# Mutating a nanobody against a probable Fe(2+)-trafficking protein

On the probable Fe(2+)-trafficking protein of Stenotrophomonas maltophilia, a loop rich in prolines and aromatic residues lies beside a set of helices. A nanobody (VHH) covers this surface with its three CDR loops and part of its framework.

Target sequence: MPRTVFCQYEQRDAEGLDFVPYPGELGQRIFNNIGKQAWAAWLAHQTMLINENRLSPRTPEHRAFLEGELVKFLFEKDAQKPAGFTPEA

Starting nanobody: QVQLQESGGGLVQPGGSLRLSCAASGFVDDFTIESWVRQAPGEGREWVSSILVADGSTYYADSVKGRFTIARDNVKNTLYLLMDSLKSDDTAVYYCARYFIFLGDGTSWGQGTQVTVSS

Predicted complex (target, then binder):
Amino acid sequence: MPRTVFCQYEQRDAEGLDFVPYPGELGQRIFNNIGKQAWAAWLAHQTMLINENRLSPRTPEHRAFLEGELVKFLFEKDAQKPAGFTPEA
Amino acid sequence: QVQLQESGGGLVQPGGSLRLSCAASGFVDDFTIESWVRQAPGEGREWVSSILVADGSTYYADSVKGRFTIARDNVKNTLYLLMDSLKSDDTAVYYCARYFIFLGDGTSWGQGTQVTVSS
């Protein structure tokens, strides 16, 4: 039986991740609240951010930027996710 | 490219102990998460434990806390799972996995090692 979470990004029950994908409390938050498909969408977005901004994960400021974008992408965009939301232009 | 090989599984009585090993070759960085995940017949994958390479922080599923210990040998690039107080519910194929937080690649998986706890 695949693990199920209520995915905060998709606002529905979804297949959960196979393991905790990020360190610390944020990693637990992702594991408990983000589905596998939503996480894949973030990984694609993260790759775009790294390439477009020429980021290096060895640089602390770049890691902080990526973490901030992770939180925005997965958890804060949901202000427009509930039924009846208006799509962004 | 990352190559992972699990070993150390076997048949053990309830209450017994095993040490699983995962020999990992190839690239690893400070932002690598290494995990043990298990799958019993007819079940989905169940996360067991993880370790962050950079600082050695460890994480455990509630079902194994206090019985299992994850450890990593940074010199040998080997991940371990020390399993104590084994129960029949621990019977599964155990996989190691390696994930790079920032590289955008998918998770790398080993082929698995069978652990059987006879009741």

The structures and effects on binding described here come from a prediction model, so they are plausible estimates rather than measurements. Each round mutates the parent, the best design so far. Numbering runs sequentially along each chain, and residues belong to the nanobody unless marked as the target's.

## Round 1: I101->D and F102->V

Predicted binding is far weaker with these CDR3 mutations. In the parent, I101 rests against target Y22 and P23, and F102 against target P57, R63 and L66. The mutant cannot be placed reliably, so the cost of adding charge and removing a ring at these sites can only be inferred.

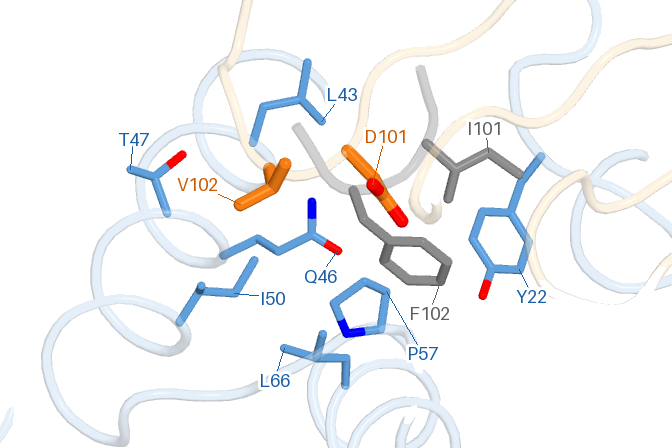
I101->D and F102->V near target Y22, Q46, P57 and L66, with old side chains gray, new ones orange and target residues blue. The close-ups each come from a single predicted structure, whose polar contacts are dashed; the discussion ignores those that don't recur across predictions.

## Round 2: I33->L and L52->Y

This pair ranks far better and becomes the parent. In CDR1, L33 keeps the contacts with target P21 and Y22, while Y52 in CDR2 still meets target P23. Elsewhere, A97 gains contact with target F19. Aromatic rings often stack well on proline, which may favor Y52, but either mutation could be responsible.

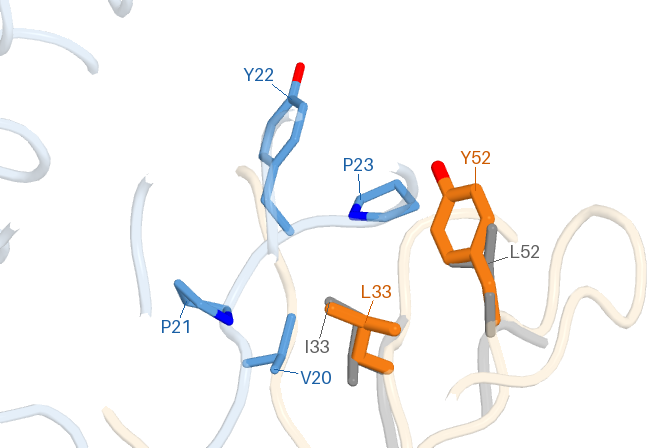
I33->L and L52->Y beside target V20 through P23.

## Round 3: L33->V and G104->E

The mutant falls far behind in the prediction. V33 keeps target Y22 but loses target P21, while E104 settles against target L43, which glycine only grazes. Valine may be too short to span the target loop.

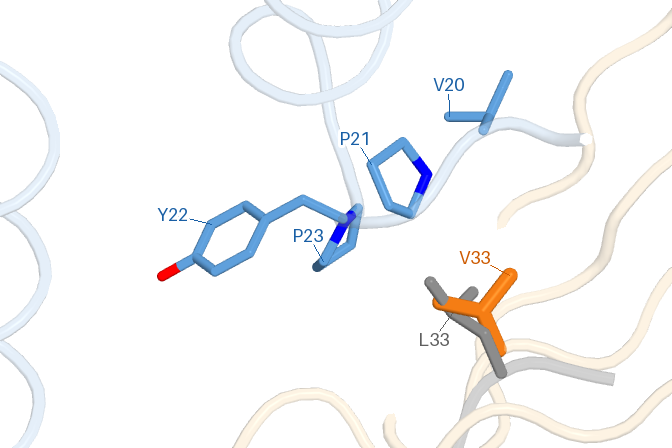
L33->V beside target V20 through P23.

## Round 4: I101->V and G104->E

These mutations rank far worse. E104 contacts target L43 and hydrogen-bonds to the backbone of target A44, but V101 loses target P23 and the backbone hydrogen bond to target Q46. Farther away, S35 and V37 lose target F19, and G44 its bond to target M1, suggesting a general loosening.

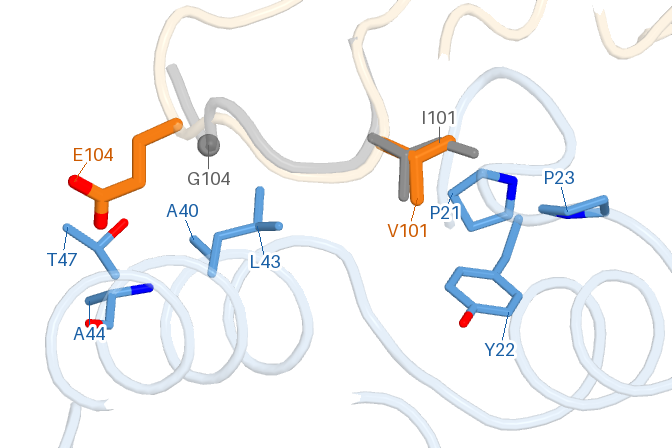
I101->V and G104->E with target Y22, P23, L43 and A44.

## Round 5: Y52->Q and I101->V

Modelled binding is much weaker. Both new residues reach target P23, yet the bond to target Q46 disappears again, along with the same S35, V37 and G44 contacts. The repetition casts suspicion on V101, though losing the ring at 52 may also matter.

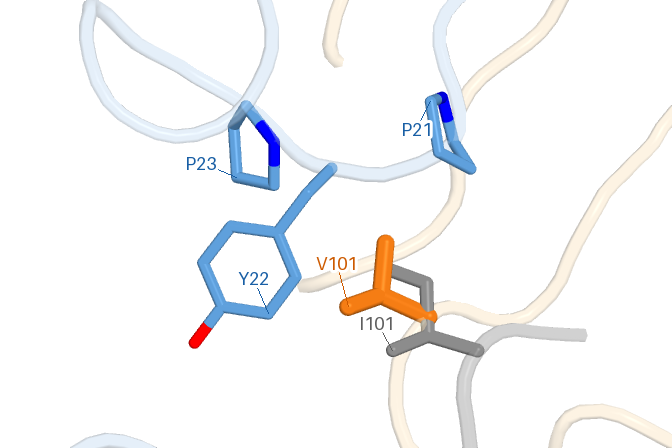
I101->V beside target P21, Y22 and P23.

## Round 6: S50->G and I101->N

The prediction puts this design far behind. The parent's S50 only brushes target V20, whereas I101 lies against target Y22 and P23. Polar asparagine may suit those rings poorly, and glycine may loosen CDR2, but there is no dependable model of the complex to check.

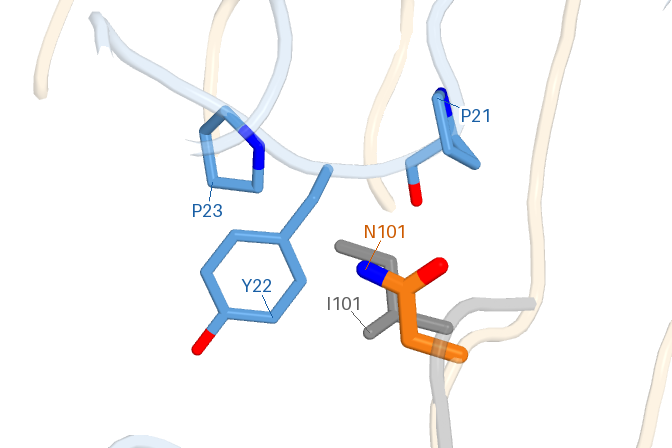
I101->N with target P21, Y22 and P23.

## Round 7: Y52->M and Y99->L

Replacing both tyrosines ranks far worse. M52 still touches target P23, and L99 in CDR3 keeps target F19 and P21. Leucine, however, cannot make tyrosine's hydrogen bond to target W39. That bond or either flat ring could account for the drop.

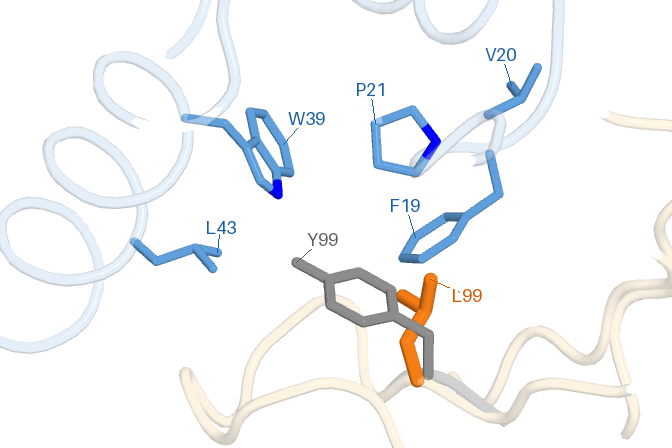
Y99->L among target F19, P21 and W39.

## Round 8: L33->Y and I101->L

Here too, predicted binding is far weaker. Y33 trades target P21 and Y22 for P23, and L101 retains only target Y22. The nanobody shifts, losing the contacts of S35, G44 and R45 with target F19, M1 and D18, respectively. Extra bulk or altered branching may be unseating it.

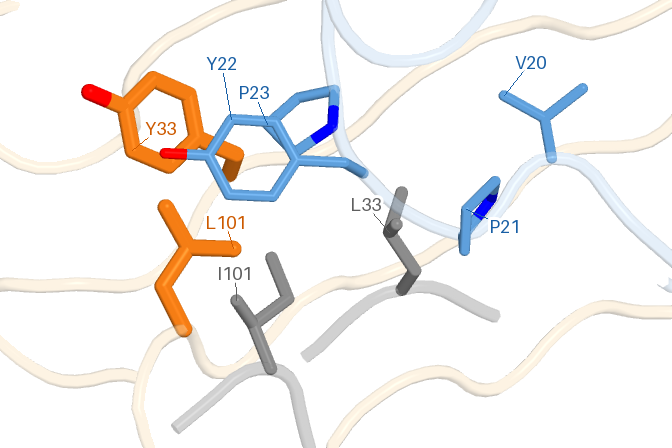
L33->Y and I101->L beside target V20 through P23.

## Round 9: L103->V and G104->E

This CDR3 pair comes out ahead in the prediction and is carried forward. V103 lightly touches target L43 and Q46, where leucine has no consistent partner. E104 lies against target L43 and A44, although I101 loses target P23. Glutamate's carbon chain may supply packing that glycine lacks. Its presence here suggests that the accompanying mutations drive the losses in rounds 3 and 4.

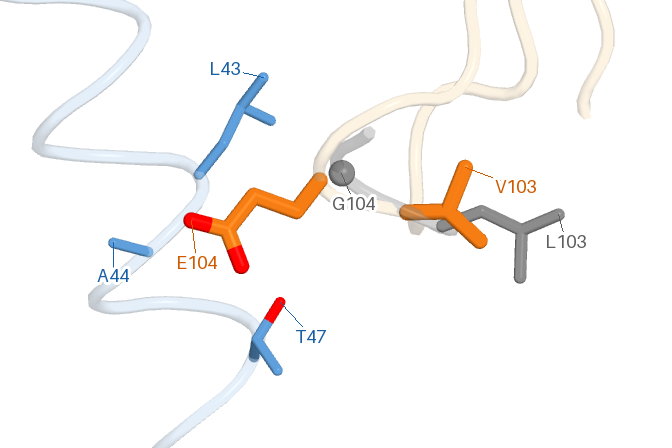
L103->V and G104->E near target L43, A44 and T47.

## Round 10: F27->Q and Y99->W

The design ranks worse than its new parent. Q27 in CDR1 gives up a faint contact with target R58. W99 keeps target F19 and P21, adds target L43, and hydrogen-bonds to the backbone of target P21 instead of to target W39. A larger ring's extra reach does not guarantee a better design.

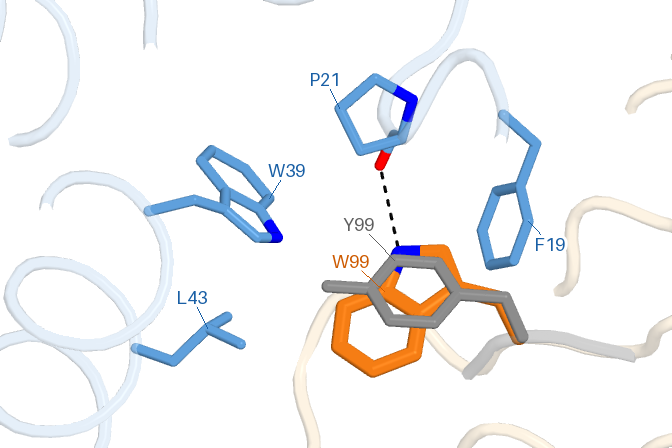
Y99->W among target F19, P21, W39 and L43.

## Round 11: F31->L and Y52->L

Computed binding weakens sharply. L31 in CDR1 holds target P57 and R63 but loses target R58. L52 still meets target P23, while W47 gains target Q28 and S35 loses target F19. Leucine preserves hydrophobicity, so the missing feature may be a broad aromatic face at either site.

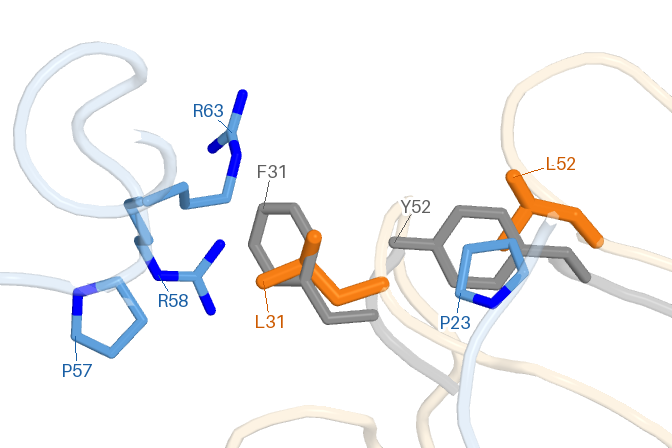
F31->L and Y52->L with target P23, P57, R58 and R63.

## Round 12: L33->I and Y99->R

The mutant ranks about level with the parent, which stays. I33 exchanges target P21 for P23, and I101 regains target P23. R99 keeps target F19 and adds L43, but loses target P21 and the bond to target W39. Arginine's long chain may partly replace the ring, and that hydrogen bond appears dispensable in this combination.

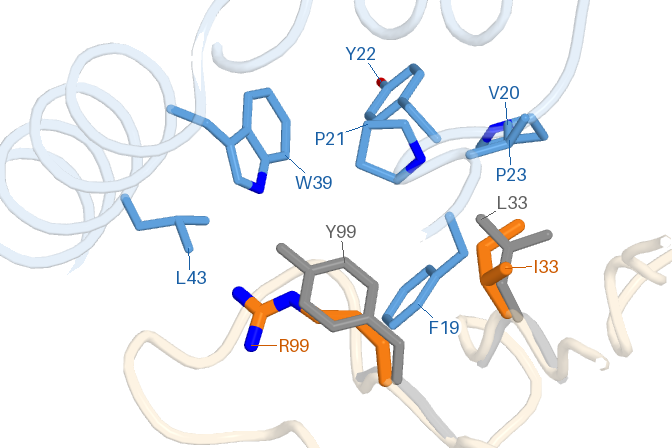
L33->I and Y99->R near target F19 through P23, W39 and L43.

## Round 13: Y52->W and Y99->L

This combination comes out behind in the prediction. W52 maintains contact with target P23, while L99 again lacks the bond to target W39. The setback is milder than with M52 in round 7, consistent with a preference for a ring at 52, although the parents differ.

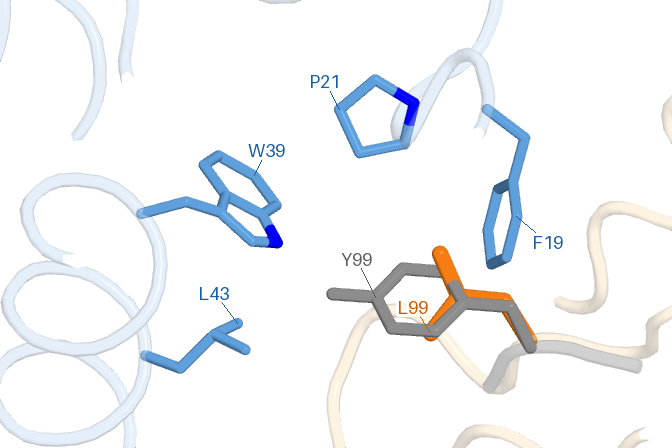
Y99->L with target F19, P21, W39 and L43.

## Round 14: Y52->L and Y99->N

With these substitutions, predicted binding is much weaker. L52 has no lasting hold on the target. N99 touches target F19 and bonds to the backbone of target P21, but no longer packs against that proline. S35 and A97 also lose target F19, so the smaller side chains may leave the loop poorly enclosed.

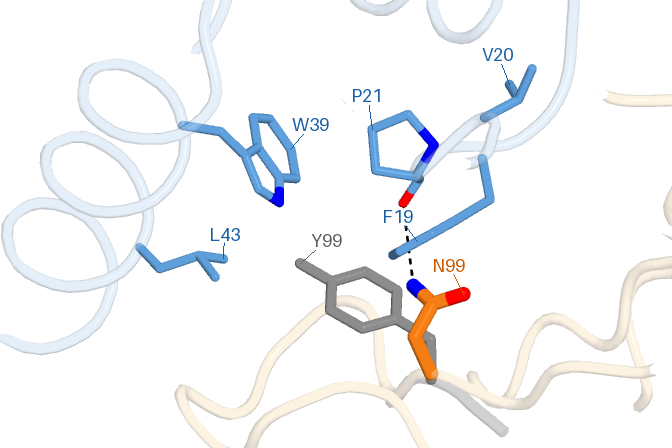
Y99->N among target F19, P21 and W39.

## Round 15: Y52->L and E104->A

The result ranks far worse. L52 retains target P23, but A104 merely skims target L43 and T47, giving up glutamate's fit against target L43 and A44. I101 regains target P23, while S35 loses target F19. Reduced coverage of the helix, the loop or both may explain the decline.

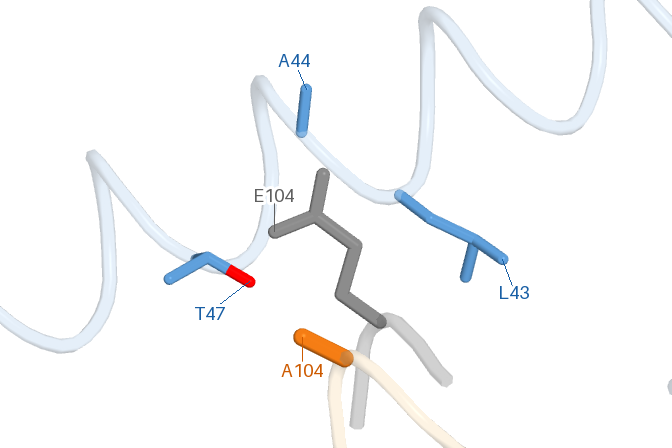
E104->A beside target L43, A44 and T47.

## Round 16: F100->E and F102->Y

Predicted binding is stronger, and both CDR3 mutations are kept. Neither residue at 100 consistently touches the target, and Y102 meets the same target P57, R63 and L66 as phenylalanine. The contacts do not explain the gain, though more polar side chains may suit positions open to water.

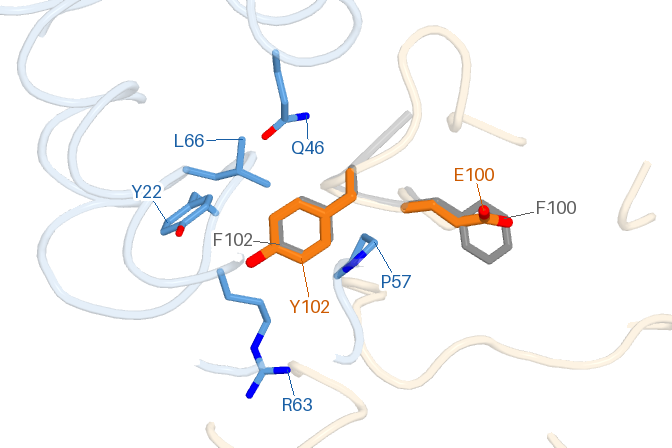
F100->E and F102->Y with target P57, R63 and L66.

## The resulting nanobody

The best design, from round 16, carries I33->L, L52->Y, F100->E, F102->Y, L103->V and G104->E. It ranks far better than the start, and its interface is predicted with confidence.

Final sequence: QVQLQESGGGLVQPGGSLRLSCAASGFVDDFTLESWVRQAPGEGREWVSSIYVADGSTYYADSVKGRFTIARDNVKNTLYLLMDSLKSDDTAVYYCARYEIYVEDGTSWGQGTQVTVSS

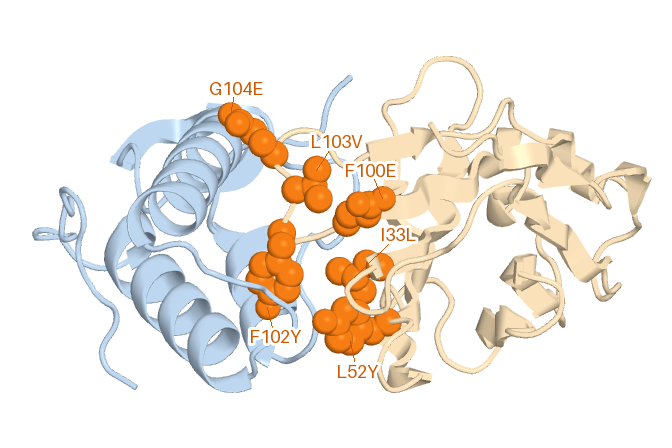
The final complex, with the target pale blue, the nanobody pale orange and side chains that differ from the start as orange spheres.

## What this target wants from a binder

The predictions favor a close, largely nonpolar fit around the target loop from F19 to P23. S35, V37, W47, A97, Y99, T107 and W109 surround target F19. Further along, the preferred residues appear to be leucine or perhaps isoleucine at 33, tyrosine at 52, and isoleucine at 101, whose backbone bonds to target Q46. Tyrosine serves well at 99, with arginine tolerated alongside I33.

Beyond that loop, the favored design sets aromatic rings at 31 and 102 against target P57 and R63. E104 lies along target L43 and A44 and, in the final model, hydrogen-bonds to target T47. Other polar anchors are the R45 salt bridge to target D18 and hydrogen bonds from G44 and Y59 to the backbones of target M1 and G24.

The predictions argue against valine or tyrosine at 33, shortening, rebranching or adding polarity at 101, removing rings at 31, 52 or 102, leucine or asparagine at 99, and alanine at 104. Because every mutation comes paired with another, each of these single-position preferences remains an inference.